The target is a DUF2442 domain-containing protein.

Target sequence: MIRPADVEARDGYRIWLRYSDGTMGEIDLSHLAGRGVFKAWNKRAFFETVHVSEVGAIAWGEDLELCPDALYMQLTGKSVEEVMPGARTLIADA

Starting nanobody, numbered sequentially along the chain: QVQLQESGGGLEQPGGSLRLSCATSGVDLGGNAVGWYRQAPGKQRELVATFPSGDIIEYADFVEGRFTISRDNAKNTVYLQMNGLRPEDTAVYYCHAKVDIFGGLASYHYWGQGTQVTVSS

The predicted pose of the binder on its target:
């Protein structure tokens, strides 16, 4: 399974990501800024807490996460089937 | 608004049993990850048991078959039956929910206030 290996805050609401398959790049999260729980990003110091959590999520502080697979698909343009073959049963199955 | 409230903690002897309850509101138990974590003094919070998705159940290795997680969706309650208690199970036990937002792009973690479980040696 492809997993995030590194994440860094960049200027604005951008983050740089590197995944276990060597894929890397920046993603602009400004479309979420100011909305709901993402109001916390208005504090620059909090946005800079972004890290890969122990369970492999992209996280800020202790409680807020983004789905690493969604970010991978955004970064690469790949579909759910290409990133997680058969994984819908393991991850997305409610 | 999500609210989680634990009850059922207390003092037990080794080999004893306790049943923890978590009353939930504002969370769909079938649609979100709900379960139990614990934190002993000086240690990081660790998973005990959870419903990560639907009817799937996951236990930490240290549980070793001694604890059983269950839920009653009609009562909005999650339970942890703890049998074969050991002194190392002494910890504050927290009810936890992971709630998906923005169609699953993001998640937020909610925690109860915790209930103390103490197993004397």
């Amino acid at each position: 399974m492809i997993r995030p290996a590194d994440v860094e805050a960049r200027d604005g609401y951008r983050i740089w990501l590197r995944y276990s398959d060597g894929t890397m790049g920046e993603i602009d999260l400004s479309h979420l800024a100011g909305r709901g729980v993402f109001k916390a990003w208005n504090k620059r110091a909090f946005f800079e807490t972004v890290h890969v959590s122990e369970v492999g999520a992209i996280a800020w502080g202790e409680d807020l996460e983004l789905c690493p697979d969604a970010l991978y698909m955004q970064l690469t343009g790949k579909s759910v089937e290409e990133v997680m073959p058969g994984a819908r049963t393991l991850i997305a199955d409610a | 608004q999500v609210q989680l409230q634990e009850s059922g903690g207390g003092l037990e002897q080794p080999g004893g049993s306790l049943r923890l309850s978590c009353a939930t509101s504002g969370v769909d138990l079938g649609g979100n990850a709900v379960g139990w974590y614990r934190q002993a003094p000086g240690k990081q919070r660790e998973l005990v048991a959870t419903f990560p998705s639907g009817d799937i159940i996951e236990y930490a290795d240290f549980v070793e078959g001694r604890f059983t997680i269950s839920r009653d969706n009609a009562k909005n309650t999650v339970y942890l039956q703890m049998n074969g208690l050991r002194p190392e199970d002494t910890a504050v036990y927290y009810c936890h929910a992971k709630v998906d937002i923005f169609g699953g792009l993001a998640s937020y973690h909610y925690w109860g206030q915790g209930t103390q479980v103490t197993v004397s040696s």

All structures and binding outcomes here come from computed predictions, not measurements.

Introduced into the starting design, G30R and Y108T produce a predicted loss in binding. The binder's Gly30, in CDR1, has no steady target contact, while Tyr108, in CDR3, rests against the target's Val37, Asp63 and Leu64. The mutant yields no reliable pose. Threonine may be too small to cover that patch, but the paired substitutions cannot be judged separately.

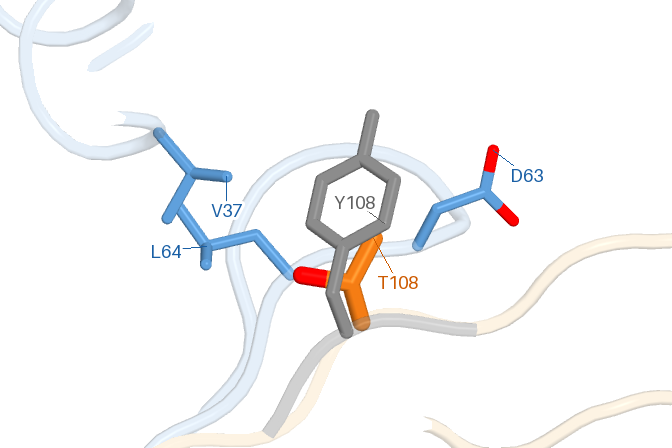
Y108T beside target Val37, Asp63 and Leu64, with the old side chain gray, the new one orange and target residues blue. Dashes in these pictures mark polar contacts in a single prediction; the description keeps to bonds found in a majority of the models.

As a result of S107N and H109Y, predicted affinity falls. In the incumbent, still the starting design, these CDR3 residues pair with a target strand through backbone hydrogen bonds, Ser107 to Glu65 and His109 to Asp63. His109 also lies against both acidic residues and hydrogen-bonds to Glu65. Larger side chains might disturb this pairing, though the mutant's placement is too uncertain to tell.

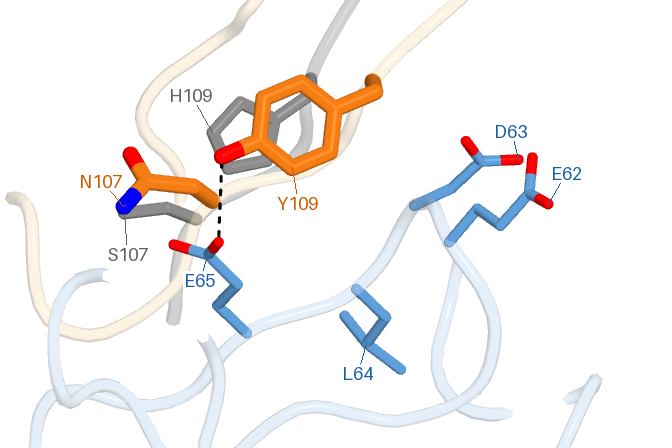
S107N and H109Y with target Glu62, Asp63, Leu64 and Glu65.

D100Y and F102L in CDR3, compared with the incumbent, produce tighter predicted binding. Neither residue at position 100 makes steady target contact. Phe102 touches the target's Arg35 and Phe38, whereas Leu102 meets Leu32 and Phe38, a hydrophobic pair suited to an aliphatic side chain. The binder's Ser107 gains a hydrogen bond to Glu65, while its Leu105 and Ala106 lose their packing against Leu32 and Phe38, respectively. Either substitution could be responsible, and both carry forward.

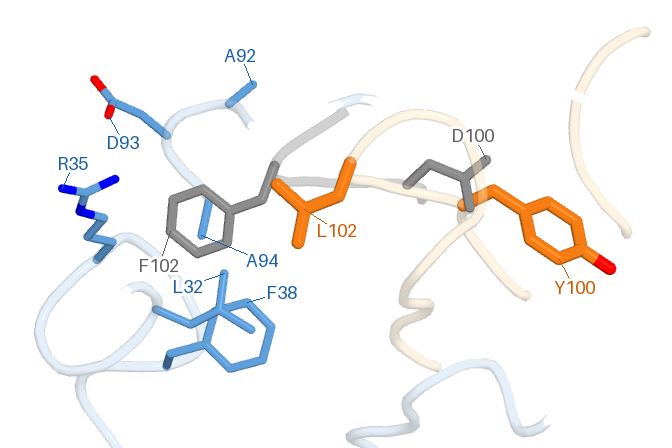
D100Y and F102L with target Leu32, Arg35, Phe38 and Ala92 to Ala94.

G104M and H109R, placed in CDR3 of the incumbent, shift predicted binding unfavorably. Met104, like the glycine before it, only grazes the target's Cys67. Arg109 keeps the backbone bond and packing with Asp63, but trades histidine's packing and hydrogen bond with Glu65 for a salt bridge. The loss of a close fit may outweigh the charge pairing, or the loop may need glycine's flexibility.

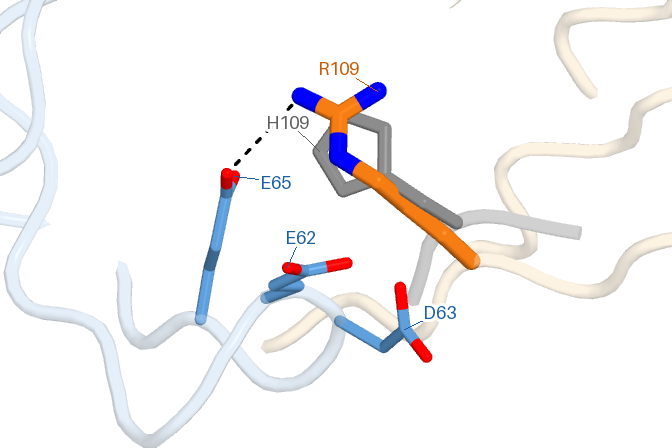
H109R with target Glu62, Asp63 and Glu65.

The next substitutions are Y100G and L102F, and the modelled hold on the target is looser. Position 100 still has no steady contact. Phe102 adds the target's Arg35 to Leu32 and Phe38. The binder's Ile101, Leu105 and Ala106 gain packing against Val37, Leu32 and Phe38, respectively, while Ser107 loses its extra bond to Glu65. More packing thus does not guarantee a better design. Glycine at 100 might make the loop too mobile.

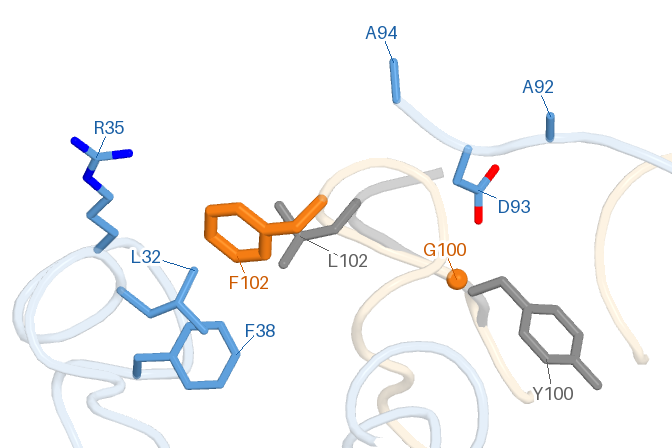
Y100G and L102F with target Leu32, Arg35, Phe38 and Ala92 to Ala94.

For the I101L mutant, the predicted verdict is an improved binder. Ile101, in CDR3, only brushes the target's helical Val37, whereas leucine settles against it. Leucine branches farther from the backbone, which plausibly brings its methyl groups within better reach of the valine. This lone substitution earns the credit and joins the incumbent.

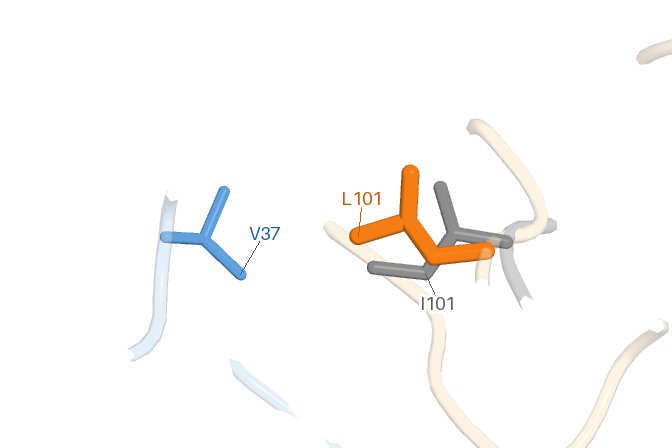
I101L beside target Val37.

Introduced into the incumbent, S107N and Y108F produce a large predicted loss in binding. Asn107 preserves both hydrogen bonds to the target's Glu65 and adds packing there, and Phe108 retains tyrosine's contacts with Val37, Asp63 and Leu64. Only the binder's His109 gives something up, its packing against Glu65. The contacts do not explain so steep a drop.

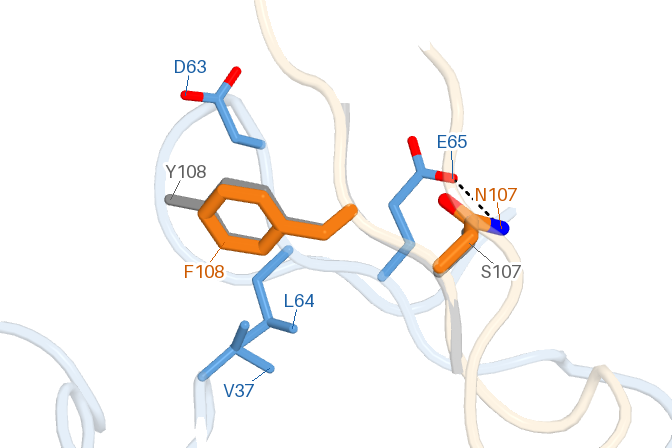
S107N and Y108F with target Val37, Asp63, Leu64 and Glu65.

As a result of G103V and H109N, computed affinity falls sharply. Gly103, in CDR3, skims the target's Leu90, Ile91 and Asp93, and valine makes firmer contact with Leu90. Asn109 keeps histidine's hydrogen bonds and adds one to the Asp63 backbone, but no longer lies against Glu65. The missing ring may matter, or a branched residue may strain the loop at 103.

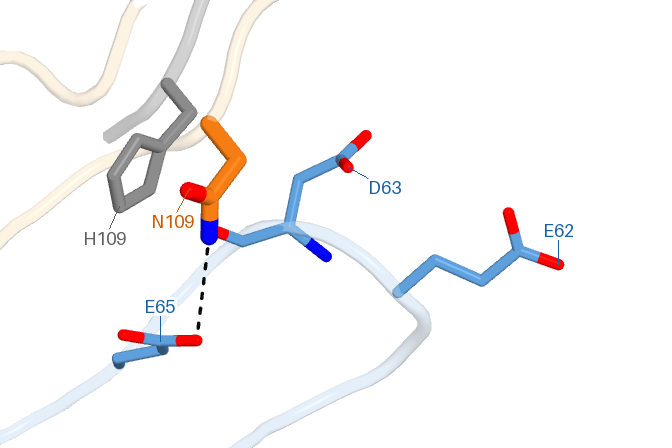
H109N with target Glu62, Asp63 and Glu65.

L102F alone, compared with the incumbent, produces roughly equivalent predicted binding, so leucine stays. Leu102 now contacts just the target's Phe38, and phenylalanine adds Leu32 and Arg35 without evident benefit. This suggests that the earlier paired changes at 100 and 102 owed more to position 100, perhaps through loop shape, although those mutants lacked Leu101.

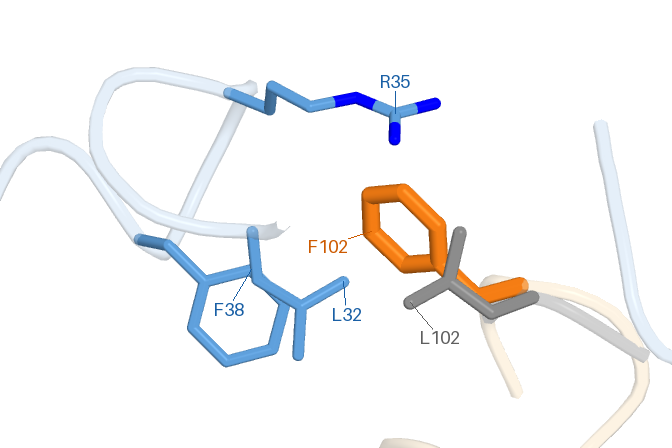
L102F with target Leu32, Arg35 and Phe38.

A106R and Y108R, placed in the incumbent, shift predicted binding strongly for the worse. Ala106, in CDR3, lightly touches the target's Phe38, Glu65 and Leu66, and Tyr108 covers Val37, Asp63 and Leu64. No dependable pose emerges for the mutant. Despite the nearby acids, two long, charged side chains probably suit this partly hydrophobic surface poorly.

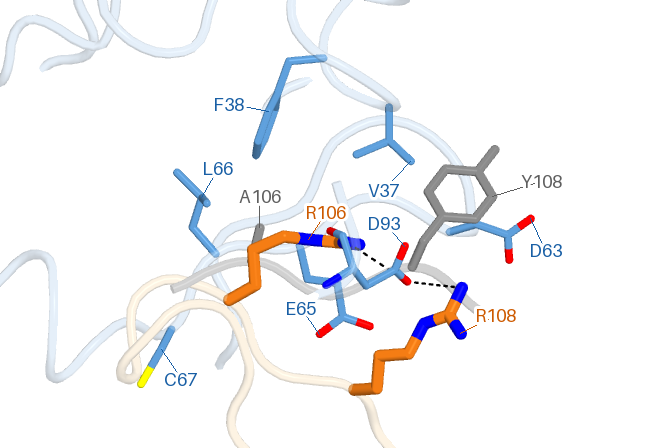
A106R and Y108R with target Val37, Phe38, Asp63, Glu65, Leu66, Cys67 and Asp93.

With Y108K as the only change, the modelled hold on the target is looser. Lysine keeps contact with the target's Val37 but loses Asp63 and Leu64, and new packing between the binder's Leu105 and target Ala70 does not compensate. This mutant isolates the value of Tyr108, whose broad ring seems to span helix and strand as a slender lysine cannot.

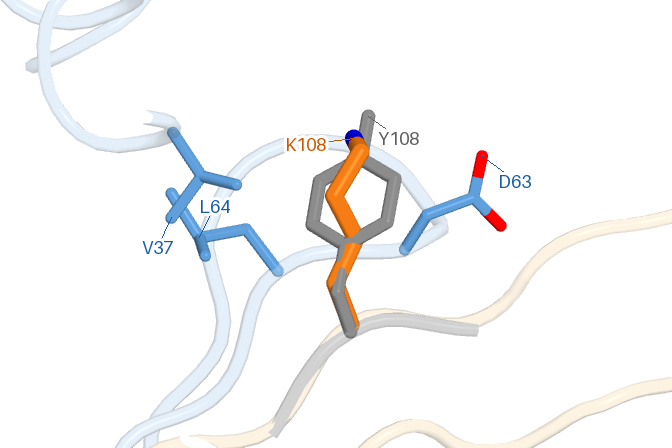
Y108K with target Val37, Asp63 and Leu64.

For the mutant carrying L102M and S107R, the predicted verdict is an impaired binder. Met102 reaches the target's Leu32 as well as Phe38. Arg107 keeps the backbone bond to Glu65 and replaces serine's other hydrogen bond with a salt bridge. These contacts look favorable and leave the loss unexplained, although immobilizing two flexible side chains could carry a cost.

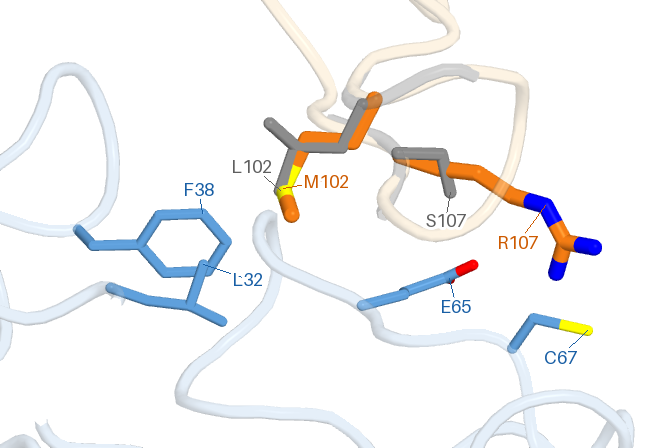
L102M and S107R with target Leu32, Phe38, Glu65 and Cys67.

Introduced into the incumbent, E58D produces essentially no net change in predicted binding. This CDR2 position has no steady target contact with either acid, so shortening the side chain gives it little to gain or lose. The modelled pose shifts, but the substitution is not kept.

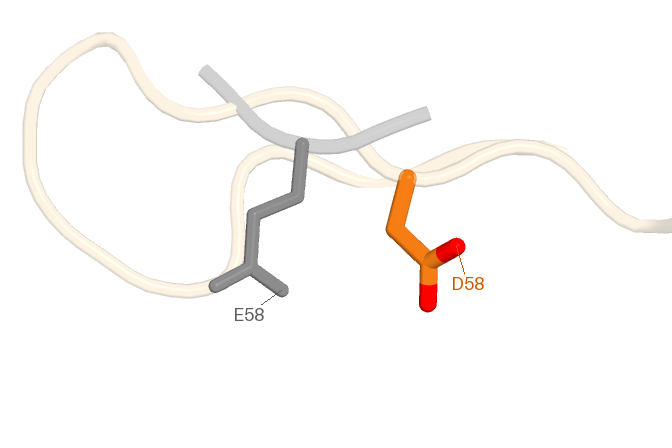
E58D, with no target residue near enough to draw.

As a result of S107Y and Y108R, predicted affinity drops steeply. The incumbent's Ser107 bonds twice to the target's Glu65, and Tyr108 covers Val37, Asp63 and Leu64, whereas the mutant cannot be placed with confidence. Bulk at 107 may crowd the strand pairing, and arginine at 108 may share lysine's shortcomings.

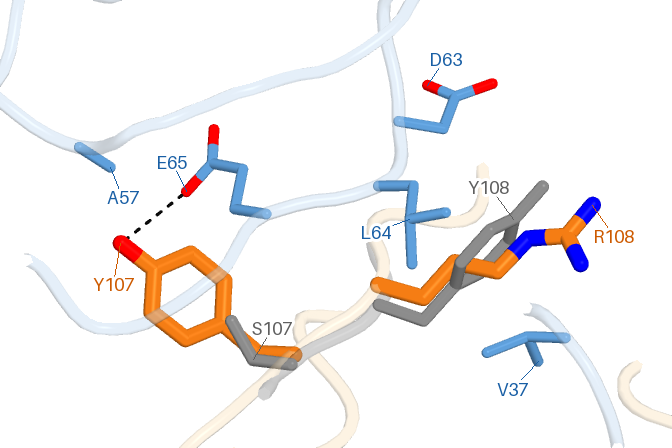
S107Y and Y108R with target Val37, Ala57, Asp63, Leu64 and Glu65.

L102I and L105F, compared with the incumbent, produce tighter predicted binding. Ile102 keeps leucine's contact with the target's Phe38 and adds Ala92 and Asp93 in the C-terminal loop. Leu105, in CDR3, offers only a backbone hydrogen bond to Cys67. Phe105 preserves that bond and nestles among Leu32, Leu66, Ala70 and Leu71. The larger ring plausibly fills a hydrophobic pocket, though its share of the gain is not isolated. Both substitutions carry forward.

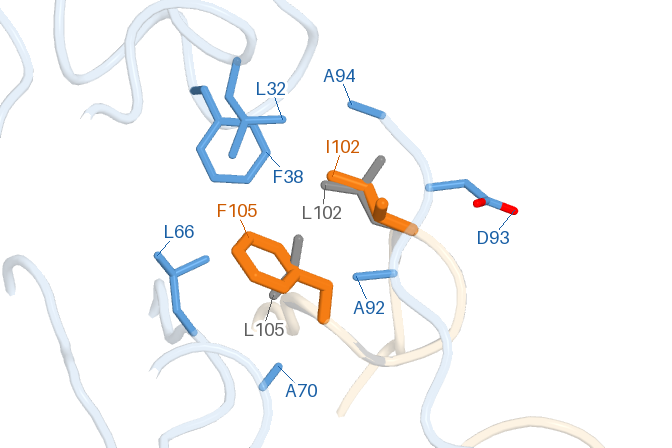
L102I and L105F with target Leu32, Phe38, Leu66, Ala70 and Ala92 to Ala94.

I102V and H109Y, placed in the incumbent, shift predicted binding unfavorably. The smaller Val102 touches the target's Leu32 and Phe38 but gives up Ala92 and Asp93. Tyr109 reproduces histidine's contacts, and Phe105 gains target Leu29. However, the binder's Lys98 loses its salt bridge to Glu65, and Ser107 loses its additional hydrogen bond there. Erosion of this polar network may explain the decline, as may the shorter reach at 102.

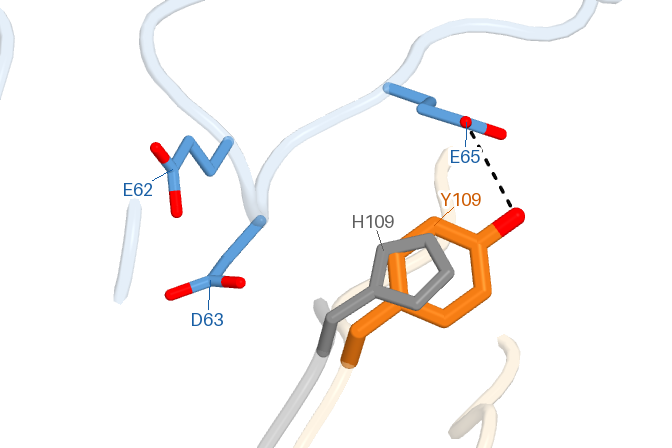
H109Y with target Glu62, Asp63 and Glu65.

The best design overall carries D100Y, I101L, F102I and L105F. It has a confidently modelled interface and is predicted to bind far better than the starting nanobody.

Final sequence: QVQLQESGGGLEQPGGSLRLSCATSGVDLGGNAVGWYRQAPGKQRELVATFPSGDIIEYADFVEGRFTISRDNAKNTVYLQMNGLRPEDTAVYYCHAKVYLIGGFASYHYWGQGTQVTVSS

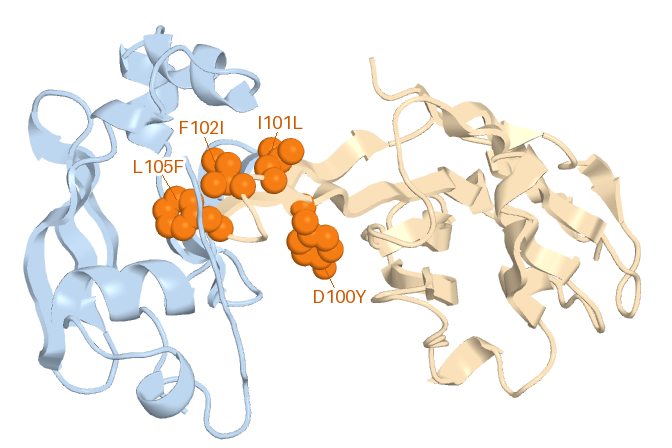
The final complex, with the target pale blue, the binder pale orange and side chains that differ from the start as orange spheres.

Against this target, the predictions favor a CDR3 that combines backbone pairing with well-fitted hydrophobic side chains. The backbones of binder positions 105, 107 and 109 bond to the target's Cys67, Glu65 and Asp63, respectively. The favored nonpolar contacts are leucine at 101 against Val37, isoleucine at 102 against Phe38 and the C-terminal loop, a small alanine at 106 beside Phe38, and phenylalanine at 105 among Leu32, Leu66, Ala70 and Leu71. Tyrosine at 108 spans Val37, Asp63 and Leu64, while the binder's Lys98, Ser107 and His109 supply polar partners for Glu65. Tyrosine at 100 may help indirectly.

The predictions argue against replacing Tyr108, most directly with lysine, and against adding arginine along the paired strand merely because the target is acidic there. They also favor keeping the binder's Gly103, Gly104, Ser107 and His109, with the caution that each was changed only alongside another residue.